The target is bacterial LL-diaminopimelate aminotransferase.

Target sequence: MRATIDYYLENARIIREGLEGAGYKVFGGVNAPYIWLKTPGAMKSWDFFDQLMREAHVVGTPGAGFGAHGEGYFRLTAFATRENTEKAIERIKAGM

Starting antibody Fv, numbered sequentially along each chain: VH: EVQLQQSGAELVKPGASVKLSCKASGYTFTDSHIHWVKQRPGRGLEWIGRIYVKRGYTKYNLKFKSKATLTVDKPSSTAYMQLSSLTSEDSAVYYCARELVGTPSGMDYWGQGTTLTVSS VL: QAVVTQESALTTSPGETVTLTCRSSTGAVTTSYYPNWVQEKPRHLFTGLIGGTSNRYPGVPARFSGSLIGNKAALTITGAQTEDEAIYFCALWDNLIPVFGGGTKLTVL

Here is the predicted structure of the unmutated complex.
């Protein structure tokens, strides 16, 4: 159990640092395998969902799914394999 | 007492390269992005790029992608910007500015600027 | 790339309240643009004032406040002082990079 949690928390670090390096405003992902970002500019959270799935092959939760106050935010999880996590971050840095 | 101390003025010939420095003190350097900004009289401020100090990840304004190269040296807490193939259009004052990671922040502390003059 | 537009110049008097605005060509300015305000005083002295719409940096006088007004970011100086005479730049994040406005020259007479 502890080794599995440490694996996901390392994935979370990779995600957090990659998104920060790409310029996203990022929250969480330190003690839990959930990472929040603020969607850039005028982009709605559902538009970001479509872009992320198409360009990075990542599915996350648009903040609008948590109500109107969640608009402009997006949640990622760190539950993928290390390899898929690293590939997703590389695609995000390259295109987004 | 956060400080960004920039290197001194440069006078260089067209076609040369120059490497400007920005030494950070008073905070944990790896907790930041370092931004670089160009200012020419009457032309306002142009964002050149940033470097995420912890991992060395860069993002550039497309206008400067082939002109500028950003690096850091973590042991000396120093950020660098190399400008290549200099022309008179590169004559300007160049600033570094800090952005802390992990807050809804922006460029809070700025260096004093480095004047670059490109002259025949 | 977005175009960020500010008033070119504004004049106020000591004790007055003045508001500077910052507009984006890409749409209404929201907190997702991370509006930033920076002050330039003579001899290239740049100081960050406001980050993330309304967050005042340490040491910045309380008379400076940031907000969203209508479709724009705004910097309000409540009770302007003569030392507030400066150029004020806003920056808005567009596609993960900051884009600066042209700057507003504030004159305090």
């Amino acid at each position: 159990m502890r080794a599995t949690i440490d694996y996901y928390l390392e994935n979370a670090r990779i995600i957090r640092e990659g998104l920060e390096g790409a310029g996203y405003k990022v929250f969480g992902g330190v003690n839990a395998p959930y990472i929040w970002l603020k969607t850039p500019g005028a982009m709605k959270s559902w538009d970001f969902f479509d872009q992320l799935m198409r360009e990075a092959h990542v599915v996350g939760t648009p903040g609008a799914g948590f109500g109107a106050h969640g608009e402009g935010y997006f949640r990622l999880t760190a539950f993928a394999t290390r390899e898929n996590t690293e590939k997703a971050i590389e695609r995000i840095k390259a295109g987004m | 007492e956060v400080q960004l101390q920039q290197s001194g003025a440069e006078l260089v010939k067209p076609g040369a390269s120059v490497k400007l420095s920005c030494k950070a003190s008073g905070y944990t350097f790896t907790d930041s992005h370092i931004h670089w900004v160009k200012q020419r009289p009457g032309r306002g401020l142009e964002w050149i790029g940033r470097i995420y100090v912890k991992r060395g990840y860069t993002k550039y304004n497309l206008k400067f992608k082939s002109k500028a190269t950003l690096t850091v040296d973590k042991p000396s807490s120093t950020a660098y910007m190399q400008l290549s193939s200099l022309t008179s259009e590169d004559s300007a004052v160049y600033y570094c500015a800090r952005e802390l990671v992990g807050t809804p922040s922006g460029m809070d502390y700025w260096g004093q600027g480095t004047t670059l003059t490109v002259s025949s | 790339q977005a175009v960020v537009t500010q008033e070119s110049a504004l004049t106020t008097s000591p004790g007055e309240t003045v508001t500077l605005t910052c507009r984006s060509s890409t749409g209404a300015v929201t907190t997702s643009y991370y509006p930033n305000w920076v002050q330039e005083k003579p001899r290239h002295l740049f100081t960050g004032l406001i980050g993330g719409t309304s967050n005042r940096y340490p040491g910045v006088p309380a008379r400076f406040s940031g907000s969203l007004i209508g479709n724009k970011a705004a910097l309000t100086i409540t009770g302007a002082q003569t030392e507030d005479e400066a150029i004020y730049f806003c920056a808005l994040w567009d596609n993960l990079i900051p884009v600066f406005g042209g700057g507003t020259k504030l004159t305090v007479l």

All structures and binding effects here are computed predictions, not measurements.

What does light-chain W93R do, replacing a tryptophan that grazes target K25 and G41?

Prediction: The mutant underperforms in silico, so the starting design remains the baseline. No reliable binding pose emerges. An arginine near target K25 may bring unfavorable charge repulsion.

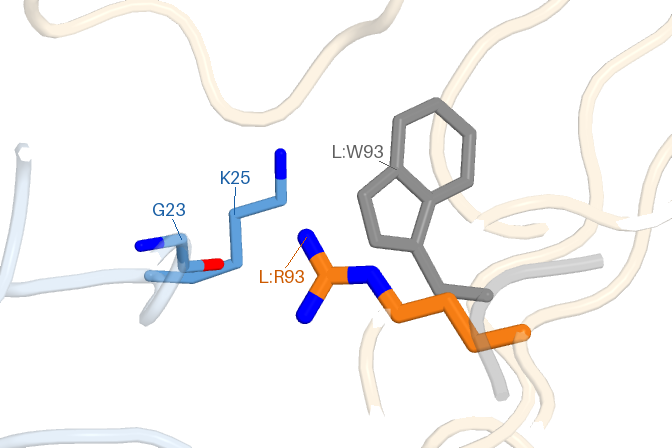
Light-chain W93R overlaid on the earlier pose, with the old side chain gray, the new one orange, and target G23 and K25 blue. Here and below, any dashes link polar atoms that lie close in one sampled model; some don't hold up in repeat predictions, and the text doesn't count them.

What happens with heavy-chain Y57K and light-chain Y33T, where the first tyrosine lies against target G21 and K93, and the second against G41 and A42?

Prediction: The pair is predicted to impair binding, and its placement is uncertain. Losing either aromatic ring could matter, as could putting a lysine beside target K93.

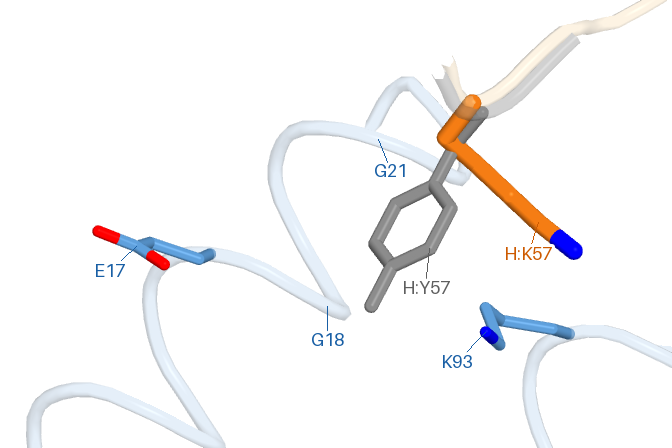
Heavy-chain Y57K overlaid on the earlier pose, near target E17, G18, G21 and K93.

How does heavy-chain P104E fare, at a CDR-H3 proline with no consistent target contact?

Prediction: It is expected to enhance affinity greatly and becomes the baseline. The glutamate forms a salt bridge with target K38. Charge pairing probably helps, though removing proline may also free the loop.

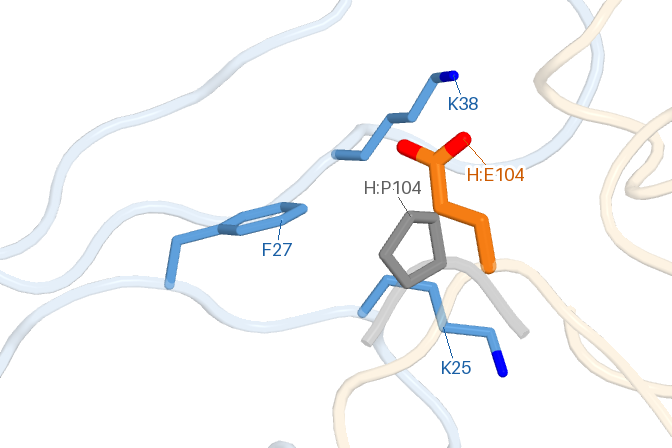
Heavy-chain P104E with target K25, F27 and K38.

What about heavy-chain Y57L, where tyrosine touches target G21 and K93 and now also hydrogen-bonds to that lysine?

Prediction: This mutant is far inferior by the score and is set aside. It has no dependable pose. Leucine is hydrophobic but lacks the flat ring and hydroxyl that seem to suit this spot.

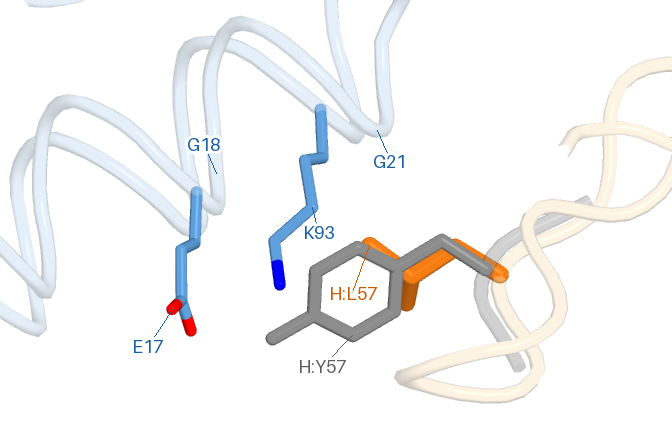
Heavy-chain Y57L with target E17, G18, G21 and K93.

How do heavy-chain V101I and light-chain W93T combine, when the valine rests on target E20 and the tryptophan has no lasting contact?

Prediction: Together they outperform the baseline in silico, and both are kept. Isoleucine stays on target E20, and threonine skims G41. Elsewhere, heavy-chain T103 meets target F27, heavy-chain S105 hydrogen-bonds to target K25, and light-chain Y34 bonds to the backbone of target K38. The loops may settle closer, but neither mutation can be credited alone.

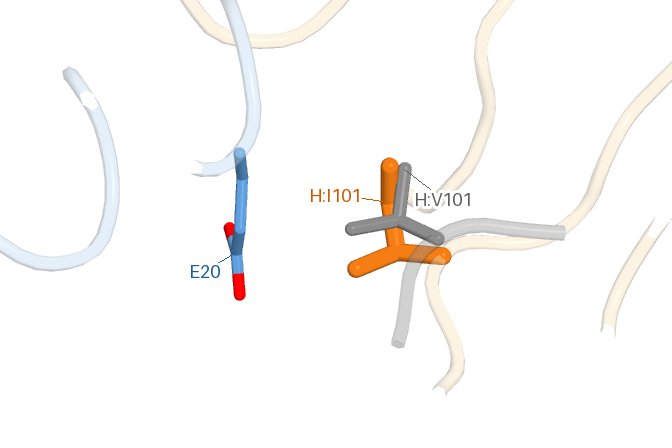
Heavy-chain V101I with target E20.

Light-chain S32 touches target K38, P40 and G41 and hydrogen-bonds to the T39 and G41 backbone, while light-chain L96 contacts target Y24 and P40. What do S32N and L96V do?

Prediction: The pair is predicted to improve binding and joins the baseline. Asparagine keeps both hydrogen bonds and adds one to the backbone of target G72. Valine covers target G23, Y24 and P40. Light-chain T93 also reaches target P40, while heavy-chain S105 loses a backbone hydrogen bond with target K25. The amide's reach, a snugger fit, or both may be responsible.

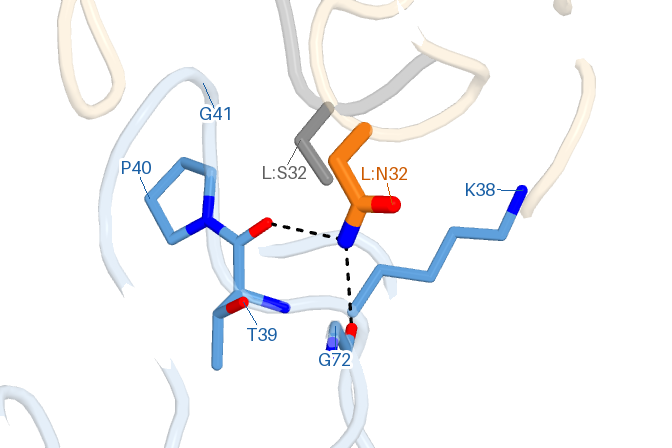
Light-chain S32N with target K38, T39, P40, G41 and G72.

What follows from heavy-chain E99Y and S105D, replacing target K25's salt-bridge and hydrogen-bond partners, respectively?

Prediction: They are expected to reduce affinity and are dropped. Both new residues touch target K25, tyrosine with a hydrogen bond and aspartate with a salt bridge, while heavy-chain Y52 loses its packing against target E20. The negative charge may be better placed at heavy-chain position 99.

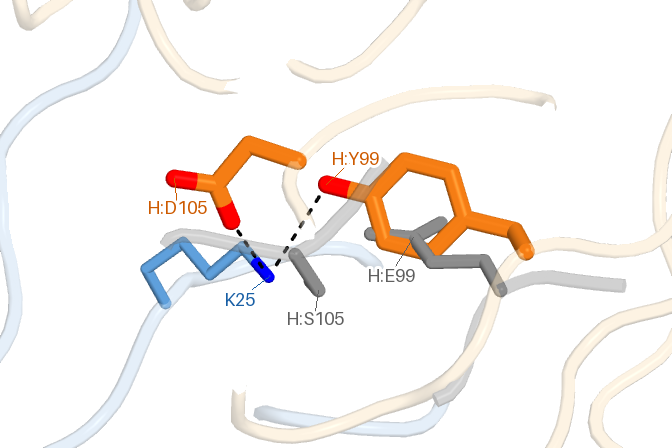
Heavy-chain E99Y and S105D with target K25.

How does heavy-chain Y52H fare, where tyrosine spans target E17, E20 and G21 and hydrogen-bonds to E20?

Prediction: It underperforms the baseline by a wide margin in silico. Histidine still touches target E20 and G21 but loses E17 and the hydrogen bond, while heavy-chain Y57 picks up target E17 and G18. The smaller, more polar ring probably covers this helix less well.

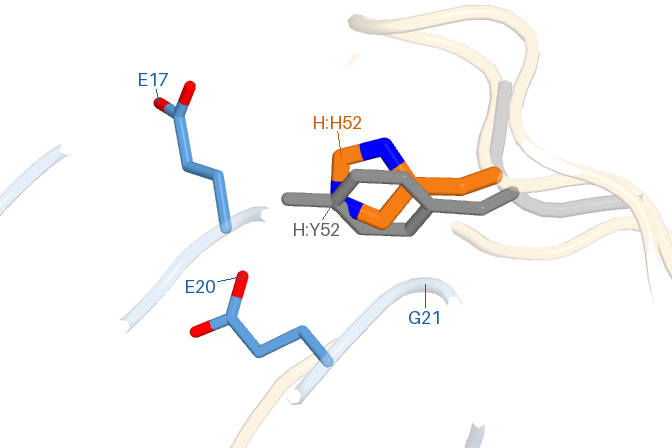
Heavy-chain Y52H with target E17, E20 and G21.

What does heavy-chain I101L change, where isoleucine leans on target E20?

Prediction: The mutant is about level by the score, so isoleucine stays. Leucine keeps that contact. Heavy-chain Y57 and T103 gain contacts, while heavy-chain H33 and Y52 lose hydrogen bonds to target E20 and light-chain Y34 loses packing against target K38. These shifts may cancel.

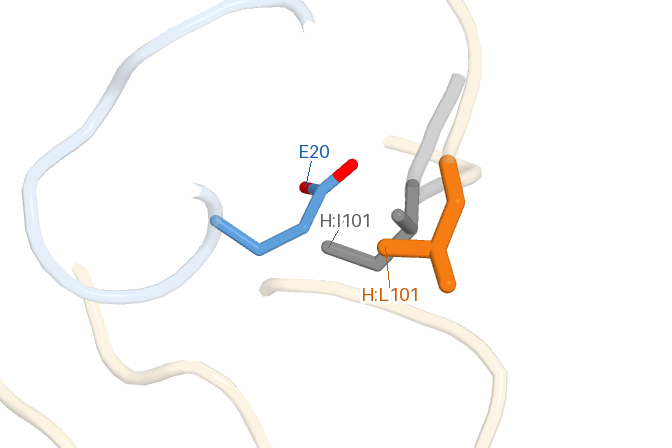
Heavy-chain I101L with target E20.

Heavy-chain Y57 engages target G21 and K93, while light-chain Y34 lies against target K25, K38 and P40 and hydrogen-bonds to the K38 backbone. What comes of Y57R with Y34K?

Prediction: The pair is predicted to impair binding severely, with no convincing pose, and is not kept. Each mutation swaps a ring for a positive charge near target lysines, so either could be at fault.

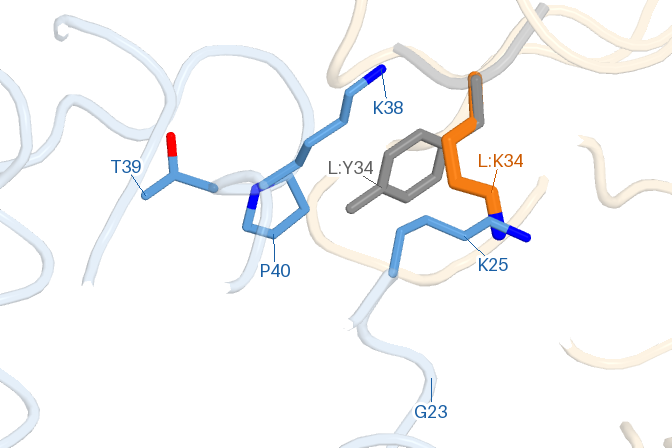
Light-chain Y34K overlaid on the earlier pose, near target K25, K38 and P40.

What about heavy-chain Y52F with light-chain Y34F, at the tyrosines that hydrogen-bond to target E20 and the K38 backbone?

Prediction: Expected affinity is roughly unchanged, and the baseline stands. Both bonds disappear, but heavy-chain F52 still spans target E17, E20 and G21, and light-chain F34 retains target K25 and K38. Heavy-chain H33 shifts from the backbone of target E20 to its side chain, among other rearrangements. The rings seem to matter more than the hydroxyls.

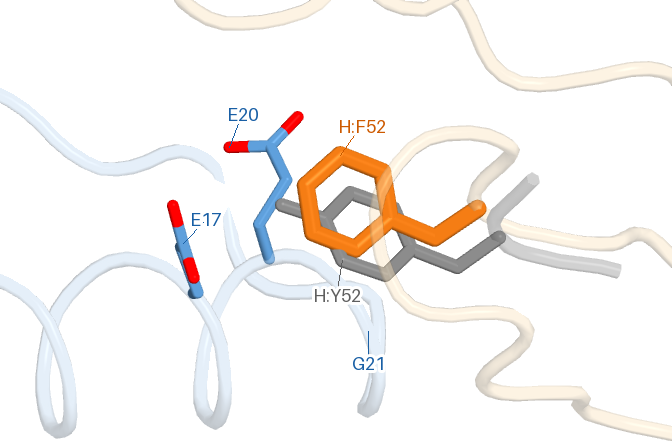
Heavy-chain Y52F with target E17, E20 and G21.

How do heavy-chain H33R and Y52T fare, replacing a histidine bonded to the backbone of target E20 and the tyrosine covering that helix?

Prediction: The mutant is far inferior to the baseline by the score and cannot be placed reliably. Threonine may be too small to replace the ring, and arginine may crowd the site, but their effects are not separated.

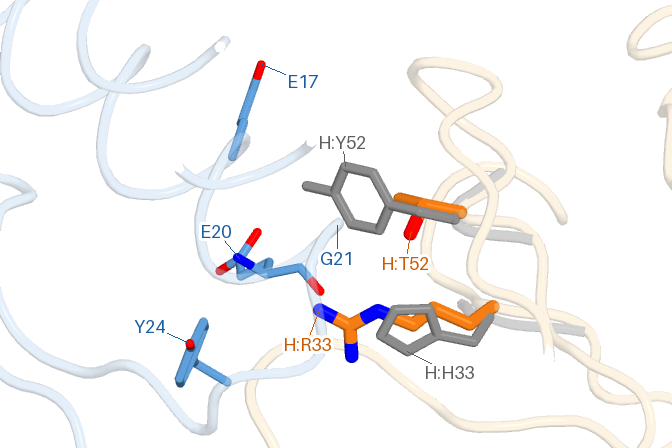
Heavy-chain H33R and Y52T overlaid on the earlier pose, near target E17, E20, G21 and Y24.

What does light-chain N32A do, where asparagine hydrogen-bonds to the backbone of target T39, G41 and G72?

Prediction: It is expected to reduce affinity, so asparagine stays. Alanine touches target G41 and keeps that backbone-to-backbone bond, but the other two vanish. Light-chain neighbors also lose contact with target P40 and A42. A polar side chain here probably anchors the loop.

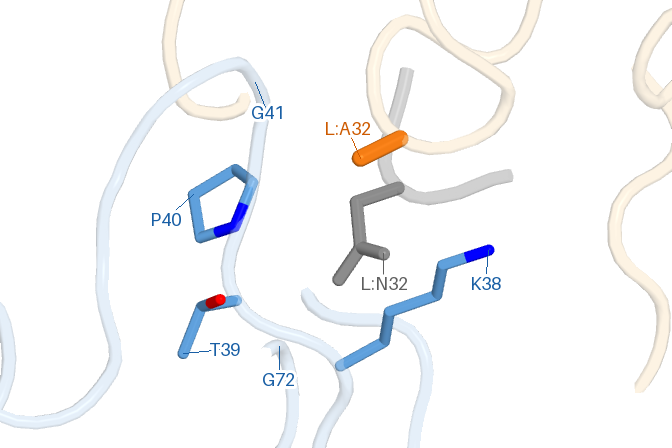
Light-chain N32A with target K38, T39, P40, G41 and G72.

What is the effect of heavy-chain R50F, where arginine hydrogen-bonds to the backbone of target A22?

Prediction: It roughly matches the baseline in silico and is not adopted. Phenylalanine lies against target G21 and G23. Glycines leave backbone exposed to a flat ring, which may offset the lost bond.

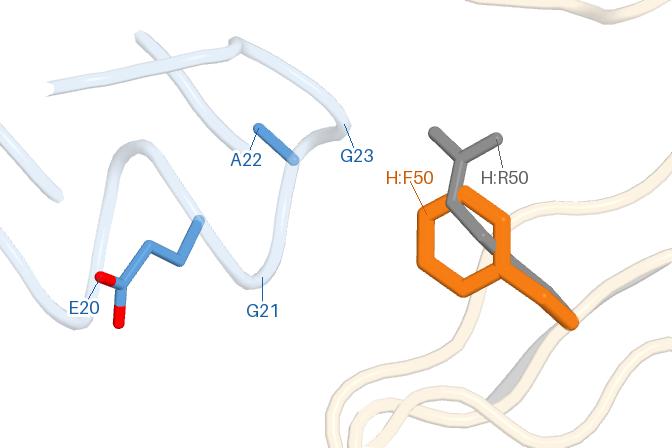
Heavy-chain R50F with target E20, G21, A22 and G23.

How about heavy-chain G102L and S105E, where glycine brushes target K25 and serine hydrogen-bonds to it?

Prediction: The pair is inferior to the baseline by the score. Leucine finds no stable contact, and glutamate touches target K25 without a salt bridge. The mutant seems to give up a hydrogen bond for bulk that adds little.

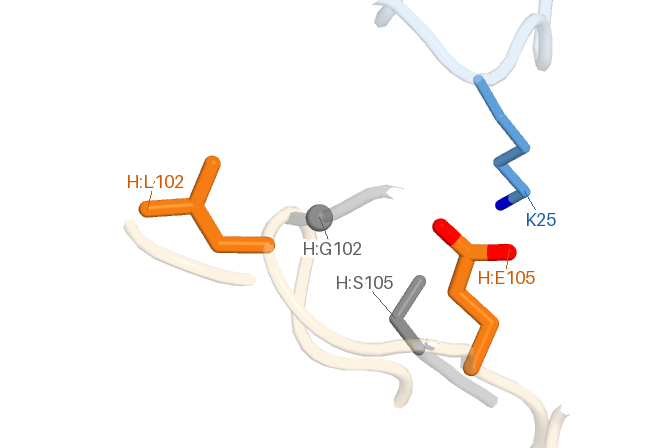
Heavy-chain G102L and S105E with target K25.

What does light-chain Y34K do alone, at the tyrosine lying against target K25, K38 and P40?

Prediction: It is predicted to impair binding sharply, so tyrosine stays. No trustworthy pose results. This mutation suffices for a large loss, probably by removing the ring and setting a positive charge beside two target lysines.

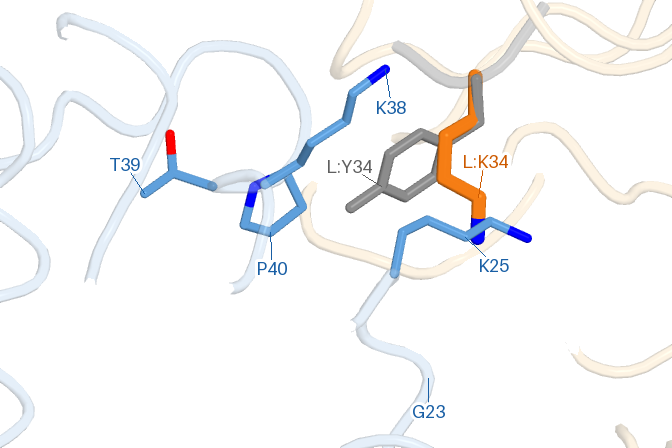
Light-chain Y34K overlaid on the earlier pose, near target G23, K25, K38, T39 and P40.

Heavy-chain Y52 covers target E17, E20 and G21, while heavy-chain R55 touches target E17 near the like-charged target R13. What do Y52N and R55Y do?

Prediction: They underperform the baseline heavily in silico, leaving the pose unresolved. Any relief of repulsion appears outweighed, plausibly by losing the ring at position 52, although R55Y may contribute.

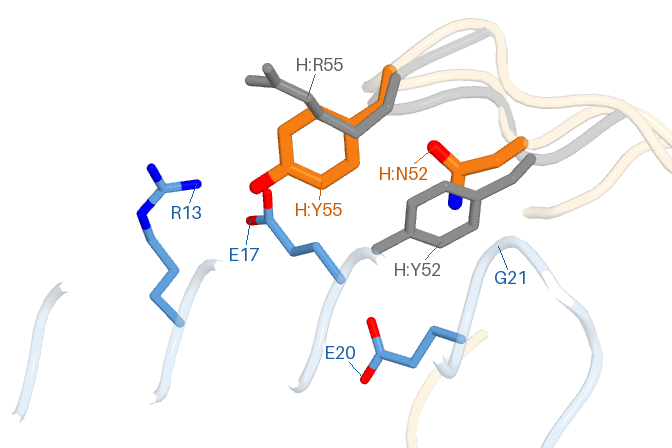
Heavy-chain Y52N and R55Y overlaid on the earlier pose, near target R13, E17, E20 and G21.

What happens with light-chain T26W and Y33N, where threonine just reaches target A42 and tyrosine rests on G41 and A42?

Prediction: The pair is expected to reduce affinity greatly and is dropped. Tryptophan makes no persistent contact, and the new asparagine only grazes target G41. Heavy-chain E104 regains a salt bridge to target K38 that the baseline lacks, but light-chain T93 and V96 lose target P40. Removal of the tyrosine ring is a plausible cause, though untested alone.

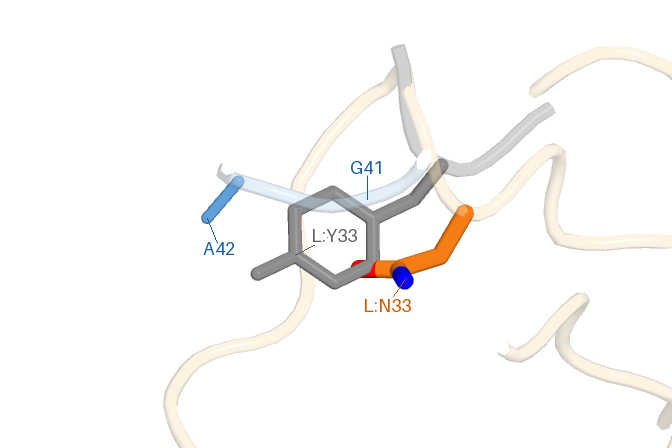
Light-chain Y33N with target G41 and A42.

The best design overall carries heavy-chain V101I and P104E with light-chain S32N, W93T and L96V, and it far outperforms the start in silico.

Final sequence: VH: EVQLQQSGAELVKPGASVKLSCKASGYTFTDSHIHWVKQRPGRGLEWIGRIYVKRGYTKYNLKFKSKATLTVDKPSSTAYMQLSSLTSEDSAVYYCARELIGTESGMDYWGQGTTLTVSS VL: QAVVTQESALTTSPGETVTLTCRSSTGAVTTNYYPNWVQEKPRHLFTGLIGGTSNRYPGVPARFSGSLIGNKAALTITGAQTEDEAIYFCALTDNVIPVFGGGTKLTVL

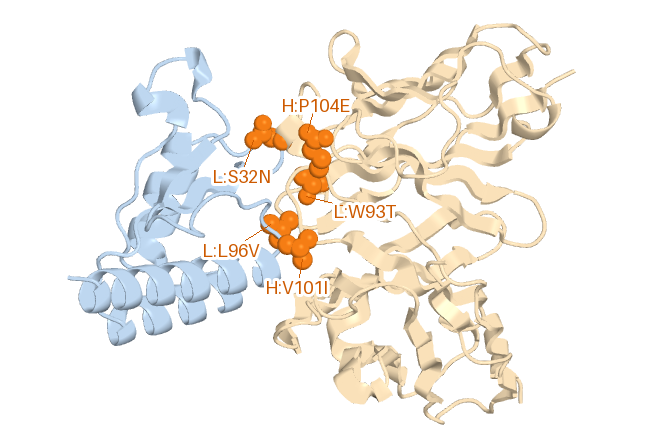
The final complex, with the target pale blue, the binder pale orange, and side chains that differ from the start as orange spheres.

Against this target, the predictions favor aromatic rings at heavy-chain 52 and 57, over the target helix around G21, and at light-chain 34 and probably 33, along the target's K38 to A42 stretch. Phenylalanine appears sufficient at heavy-chain 52 and light-chain 34, whereas leucine does not replace heavy-chain Y57.

They also favor acidic residues near target K25 and K38. Heavy-chain E99 pairs with the first, and heavy-chain E104 brings the largest predicted gain, although its bridge to the second is absent from the final model. Light-chain 32 suits a side chain that hydrogen-bonds to target backbone, such as asparagine. Smaller residues at light-chain 93 and 96 accompany gains, though only in paired mutations. Heavy-chain 101 accepts isoleucine or leucine, and heavy-chain 50 arginine or phenylalanine.

The predictions argue against new positive charges near the target's lysines, against reworking the heavy-chain partners of target K25, and against trading the interface tyrosines for smaller polar side chains.